# Fitting a helical minibinder to a zinc ribbon domain-containing protein

How can a binder cover exposed nonpolar side chains while also satisfying the charges and backbone groups around them? This site on a zinc ribbon domain-containing protein poses that problem, with tryptophan, leucine and valine on its helices and a mixture of polar and nonpolar groups in nearby loops. All structures and binding effects described here are computed, and none has been measured.

Target sequence: MTREEAIKFAEHAVNMTGISEVKEFYRMAAAALTPPTQEQVNKAWRGEWEDMREAYNDVPKRRCSRCKRVFIGPDTPFCEACGAPMTDEAVEMVMEALFESRAD

Starting binder, 90 residues: MSKRERRRFLRELFRLAERDEEAGERAAREAGLSRDFFKGLLANKKQLREELGLSDDQVIRVLSLPVKPYLEYARRRAARARRRRRRSSQ

The predicted pose of the binder on its target:
Amino acid sequence: MTREEAIKFAEHAVNMTGISEVKEFYRMAAAALTPPTQEQVNKAWRGEWEDMREAYNDVPKRRCSRCKRVFIGPDTPFCEACGAPMTDEAVEMVMEALFESRAD
Amino acid sequence: MSKRERRRFLRELFRLAERDEEAGERAAREAGLSRDFFKGLLANKKQLREELGLSDDQVIRVLSLPVKPYLEYARRRAARARRRRRRSSQ
């Protein structure tokens, strides 16, 4: 049984019982099997580069919004310290990694 | 370094760190990861599991993304160091 099949089974099972406790169990099971959404990943994991450049020079200097570590150099797609995805493309890579091997 | 190799490295690193965090930190350093990066990986593993409900394998898959450039750099540095030692030992 694939994860997607198990989710559909649990969602169907909610509708096939009149017992409140059994309904809640299958709702909880379906939720636990469901991968996080991009919105949830953005909220829980995504970082933003904060510009820390000094006014008198052009040396790139940036701070990760999540771990507050400061770096010299251009923006990177992931934070060098904590690994948070910092761009839409990086978040897309995270989402792709989360959905790998669903056919297993 | 392939995607499979990076994931295997992280899986082994996390397994070692669970038994002995200092040994995990040392292994990460030998692979070219900074102490702060390693400690961040452990904290992020915990956060991903707690906040997003990810399995251990999903955590490995996600965290292998930011380590790619560091592991590739470390491998090149290690290869240069082995060439220098070989010349010195002759």

In the starting model, binder helices 3 and 4 make most of the contacts, while helix 1 forms salt bridges with target E100. Each mutant is compared with the reference, meaning the best design up to that point.

## Q to L at position 47

Problem: True or false: with Q to L at position 47, the binder is no longer predicted to bind as well as the reference.

Solution: False; it is predicted to bind better. Binder Q47, in helix 3, hydrogen bonds to the backbone of target A44. Leucine gives up that bond and packs against target A44 and W45. Elsewhere, binder N44 gains a hydrogen bond to W45, and binder R61 stops packing against target A97. Covering the large tryptophan ring with a nonpolar side chain is probably worth more than the lost bond. This mutant becomes the reference.

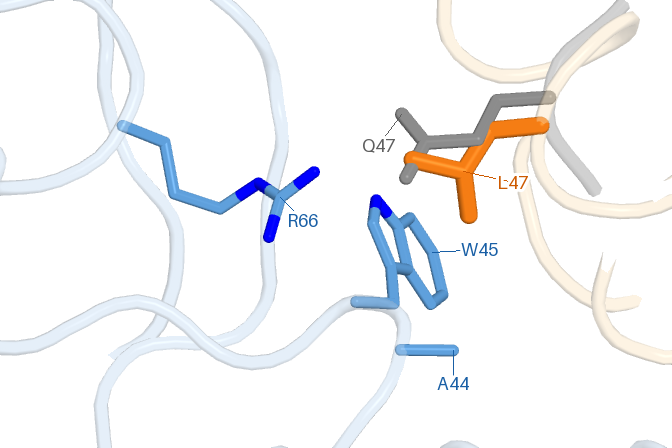
Q to L at position 47 beside target A44, W45 and R66, with the old side chain gray, the new one orange and target residues blue. Dashes in these pictures mark polar contacts in a single prediction; the description keeps to bonds found in a majority of the models.

## L to G at position 65

Problem: What is the predicted binding consequence of L to G at position 65?

Solution: Decline, and a large one. Binder L65, in helix 4, packs against target F78, M93 and V94. With glycine, the prediction finds no reliable placement for the binder, so its new contacts cannot be described. Removing the side chain presumably leaves this nonpolar patch uncovered, and glycine may also loosen the helix. The reference keeps L65.

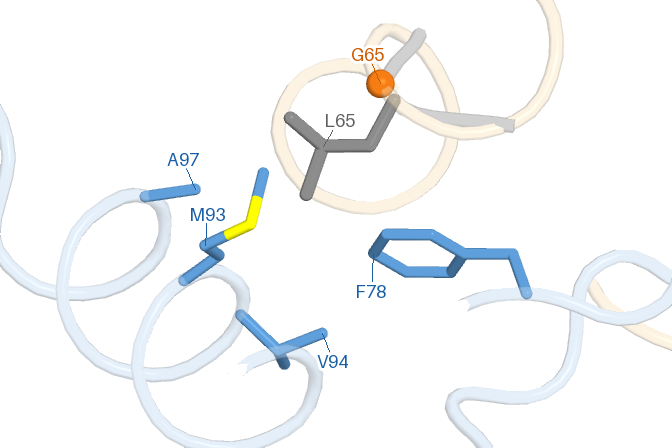
L to G at position 65, with target F78, M93, V94 and A97.

## E to R at position 30

Problem: Is E to R at position 30 tolerated without loss of predicted affinity?

Solution: Yes, with predicted affinity about unchanged. Neither glutamate nor arginine at this helix 2 position makes a lasting contact with the target, which likely explains why reversing the charge matters so little. The change is not kept.

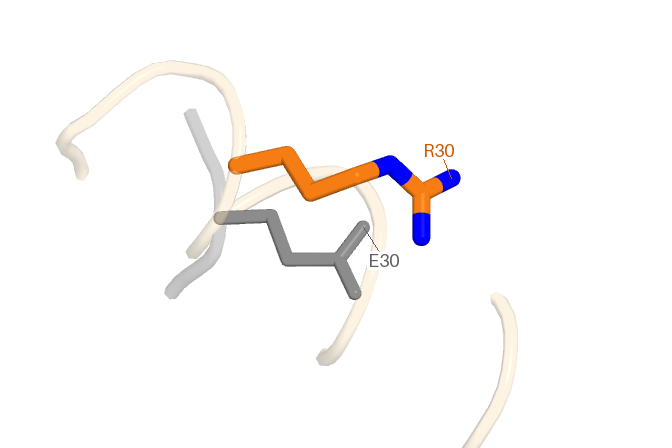
E to R at position 30, with no target residue near enough to draw.

## L to I at position 52

Problem: Claim: L to I at position 52 gives a better predicted binder than the reference. Agree or disagree?

Solution: Disagree; it is predicted to be about equal. Binder L52, in helix 3, rests against target P36, Q40, V41 and A44. Isoleucine loses P36 but holds the other three. Similar size and nonpolar character seem to suffice, even with different branching. The reference keeps L52.

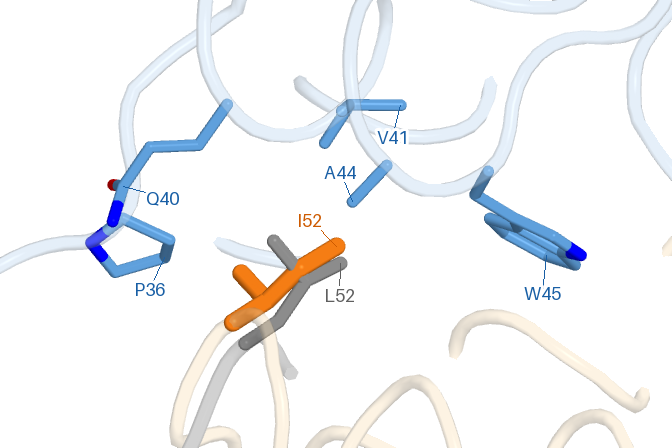
L to I at position 52, with target P36, Q40, V41, A44 and W45.

## E to Q at position 51

Problem: True or false: E to Q at position 51 weakens predicted binding.

Solution: False; the mutant is expected to bind about as well. Binder E51, in helix 3, only grazes target A44, and glutamine does the same. The charge has no evident partner on the target, so removing it probably costs little. The reference stands.

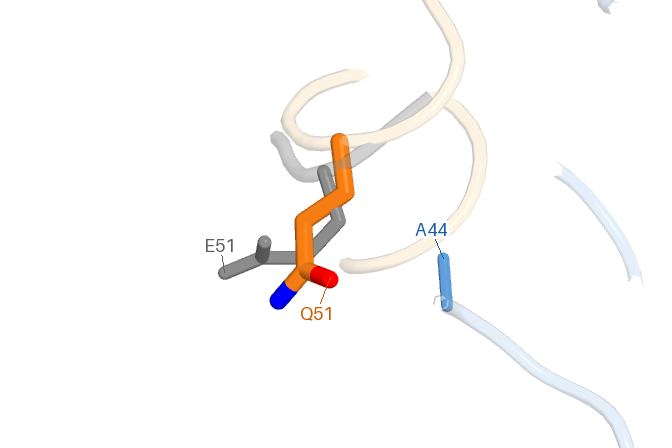
E to Q at position 51, with target A44.

## Y to H at position 70

Problem: Which verdict describes the predicted effect of Y to H at position 70?

Solution: Improvement. In the reference, binder Y70 in helix 4 hydrogen bonds to the backbone of target E80, and histidine does too. The only other difference in contacts is that binder F37 no longer packs against E80. A smaller polar ring might sit more comfortably beside this loop, but the contacts do not explain the gain. H70 joins L47 in the new reference.

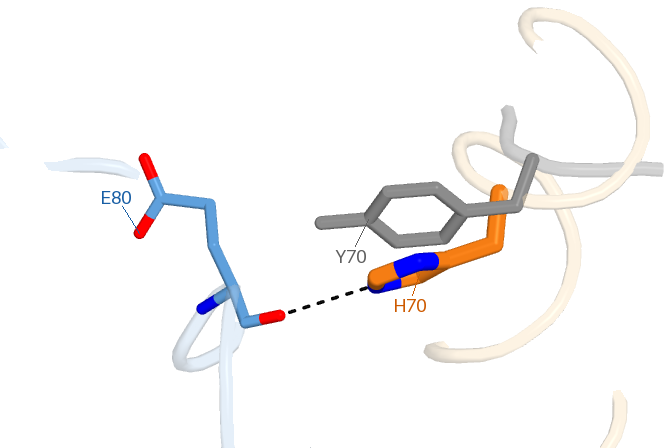
Y to H at position 70, with target E80.

## D to S at position 57

Problem: Can the binder take D to S at position 57 without losing predicted affinity?

Solution: Yes; computed affinity stays about the same. Binder D57 lies in helix 4 and has no consistent target contact, and neither does serine. The negative charge appears unimportant to the interface. The change is not carried forward.

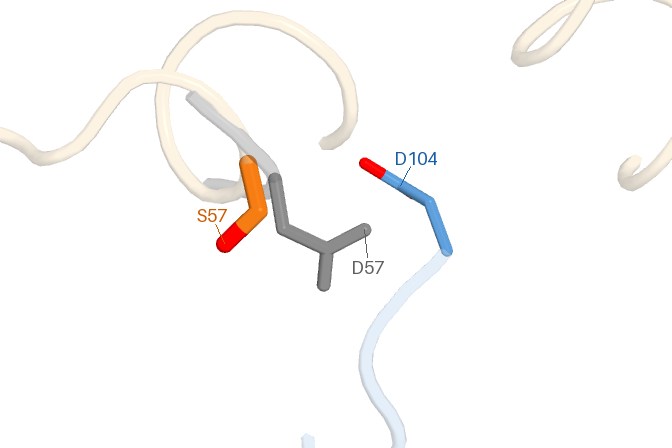
D to S at position 57, with target D104.

## D to E at position 36

Problem: Claim: the mutant with D to E at position 36 is predicted to outperform the reference. Agree or disagree?

Solution: Disagree; the two are about level in the prediction. Binder D36, in helix 3, forms a salt bridge with target R69, whereas the longer glutamate only brushes R69 and A81. Binder R61 also comes close to target R3, a like charge. Neither difference carries a clear penalty, which suggests that the salt bridge contributes little. The reference keeps D36.

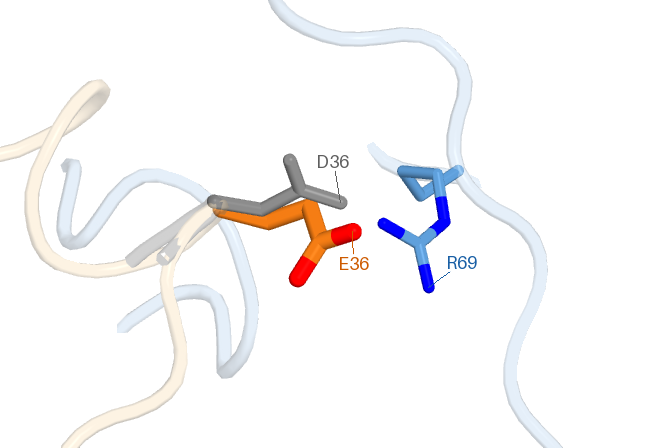
D to E at position 36, with target R69.

## G to A at position 40

Problem: True or false: with G to A at position 40, predicted binding falls below that of the reference.

Solution: False; predicted binding improves. Binder G40, in helix 3, makes no stable contact with the target, but alanine's methyl group packs against target C82. It plausibly fills a small gap beside that loop. Alanine also favors a helix more than glycine does, and either effect could contribute. The new reference carries A40, L47 and H70.

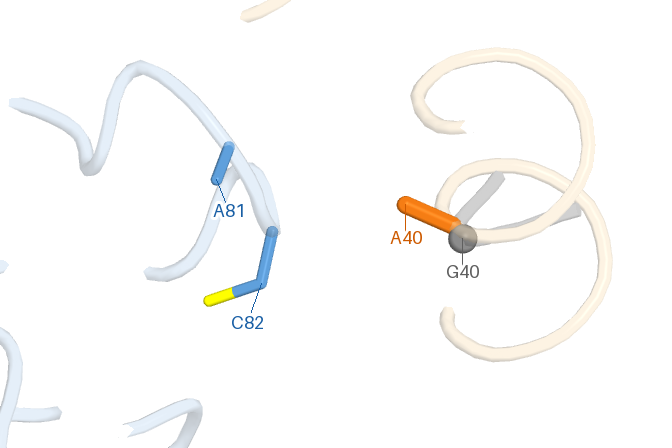
G to A at position 40, with target A81 and C82.

## Y to V at position 73

Problem: Give a verdict on the predicted effect on binding of Y to V at position 73.

Solution: Negligible. Binder Y73, in helix 4, has no persistent target contact in the reference, and valine makes none either. The aromatic ring thus seems dispensable for binding. The reference stays as it is.

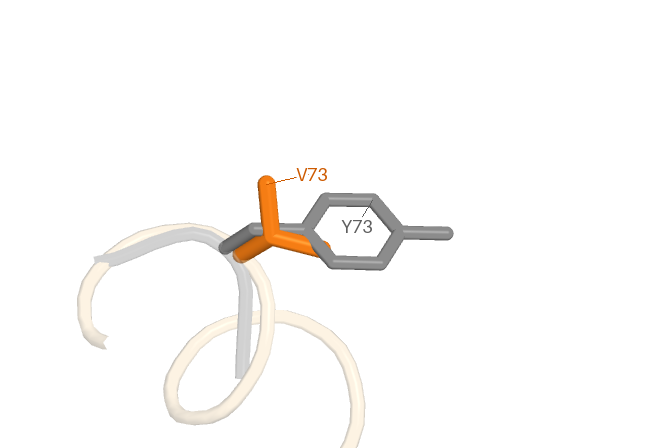
Y to V at position 73, with no target residue within drawing range.

## P to N at position 69

Problem: Does predicted affinity survive P to N at position 69?

Solution: Yes, it is predicted to remain about the same. Binder P69, in helix 4, does not steadily engage the target. Asparagine packs against target F78 and hydrogen bonds to its backbone, while binder Y73 gains packing against target F71 and E80. These added contacts bring no clear benefit, perhaps because a polar group must shed water to make them. The change is not kept.

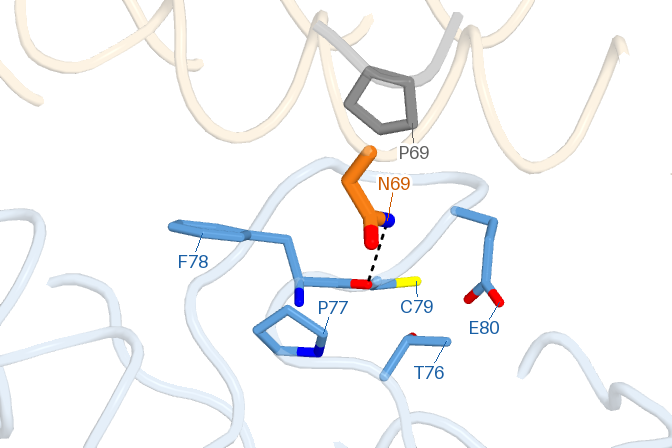
P to N at position 69, with target T76, P77, F78, C79 and E80.

## D to S at position 57, with A40 present

Problem: Claim: now that the reference carries A40, D to S at position 57 improves predicted binding. Agree or disagree?

Solution: Disagree; predicted binding is about equal. As before, neither side chain holds a contact with the target, so the alanine in helix 3 appears to give this helix 4 position no new role. The reference keeps D57.

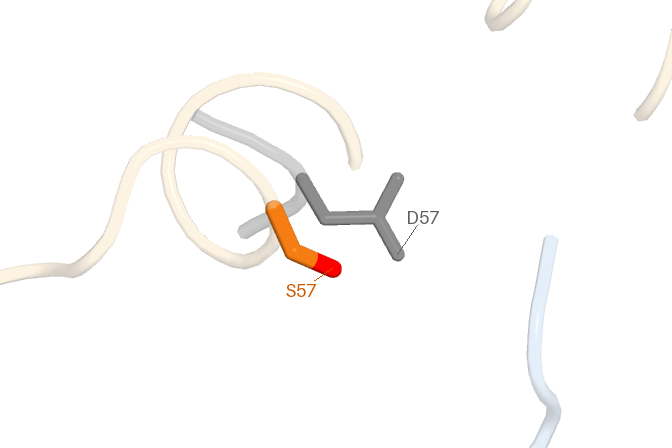
D to S at position 57, with no target residue close enough to show.

## D to E at position 36, with A40 present

Problem: True or false: on the present reference, D to E at position 36 lowers predicted affinity.

Solution: False; the mutant is modelled to bind about as well. This time binder D36 makes only a glancing contact with target R69, and glutamate forms the salt bridge. Losing this bridge earlier and gaining it now give the same outcome, which strengthens the inference that it adds little. Water competes well for such charge pairs when they are exposed. D36 stays.

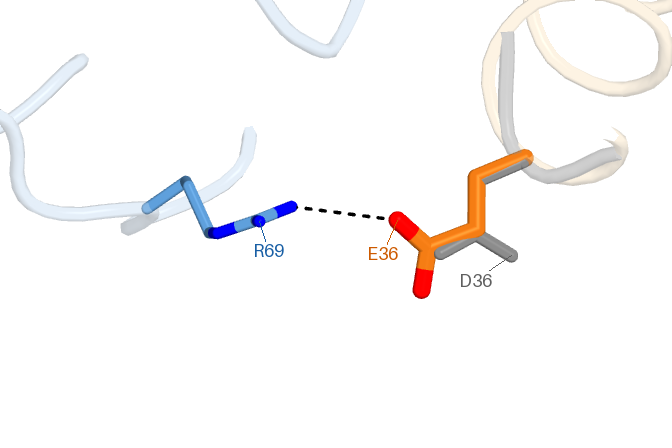
D to E at position 36, with target R69.

## R to E at position 4

Problem: Sum up the predicted binding effect of R to E at position 4.

Solution: Neutral. Binder R4, in helix 1, only skims target D104, and glutamate has no regular target contact. The original contact is probably too marginal for the charge reversal to matter. The reference keeps R4.

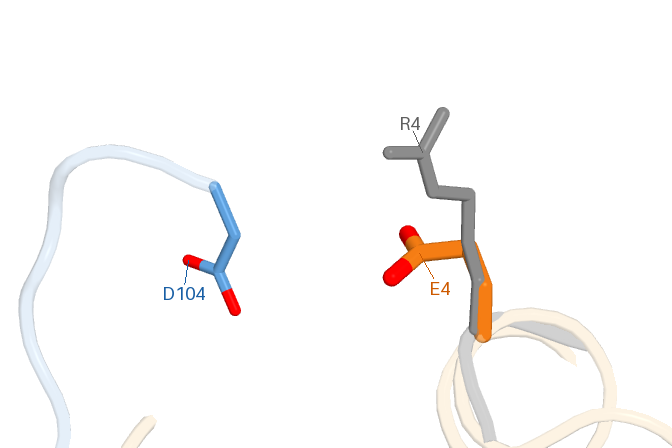
R to E at position 4, with target D104.

## L to Y at position 52

Problem: Is L to Y at position 52 accepted with predicted affinity intact?

Solution: No, predicted affinity falls sharply. Tyrosine still packs against target P36, Q40 and A44, but loses leucine's contact with V41. Further along helix 3, binder N44 loses its hydrogen bond to target W45, and binder L47 and L48 stop packing against that ring. Since isoleucine is tolerated here, the likely trouble is bulk: tyrosine may prop the helix away from W45. The reference keeps L52.

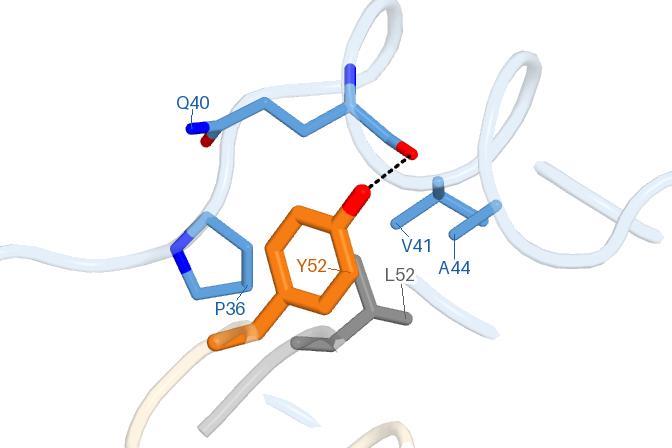
L to Y at position 52, with target P36, Q40, V41 and A44.

## L to I at position 63

Problem: Claim: L to I at position 63 raises predicted affinity. Agree or disagree?

Solution: Disagree; the prediction is about the same. Binder L63, in helix 4, packs against target W45, while isoleucine makes no dependable contact. Other binder residues still cover the tryptophan, which may explain why this contact can be spared. The change is not kept.

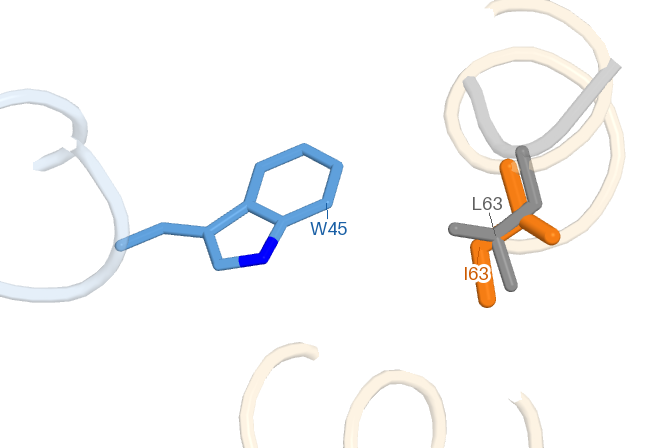
L to I at position 63, with target W45.

## The resulting design

The best design combines G to A at position 40, Q to L at position 47 and Y to H at position 70. It is predicted to bind far better than the starting binder, with a confidently modelled interface.

Final binder sequence: MSKRERRRFLRELFRLAERDEEAGERAAREAGLSRDFFKALLANKKLLREELGLSDDQVIRVLSLPVKPHLEYARRRAARARRRRRRSSQ

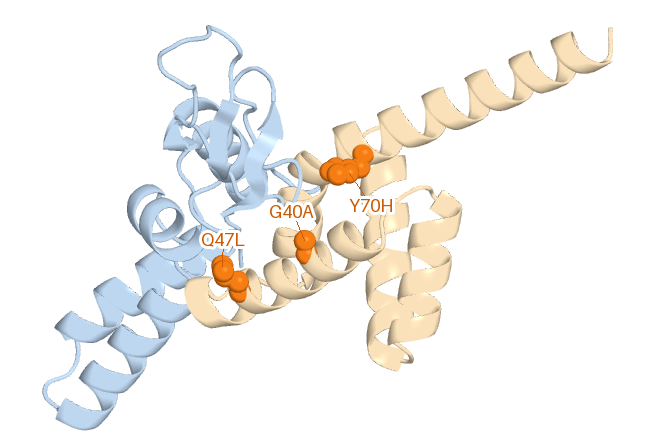
The whole final complex, with the target pale blue, the binder pale orange and the side chains that differ from the start as orange spheres.

## What this target wants from a binder

The predictions favor nonpolar coverage of two neighboring patches. One centers on target W45, surrounded by binder L47, L48, V62 and L63, with a hydrogen bond from binder N44. Beside it, binder position 52 suits a leucine-sized aliphatic side chain that reaches target V41. The other patch comprises target F78, M93 and V94, where leucine at binder position 65 is strongly favored over glycine.

Along the target's loop, the predictions favor alanine at binder position 40, against C82, and histidine at position 70, bonded to the E80 backbone. Binder L54, Q58, R61 and P66 add contacts, and binder K3 and R7 pair with target E100, but no mutant tests their importance.

The changes to avoid, according to the predictions, are removing the side chain at binder position 65 and placing a bulky ring at position 52. Altering peripheral charges, or adding contacts at the rim through position 69, brings little predicted benefit.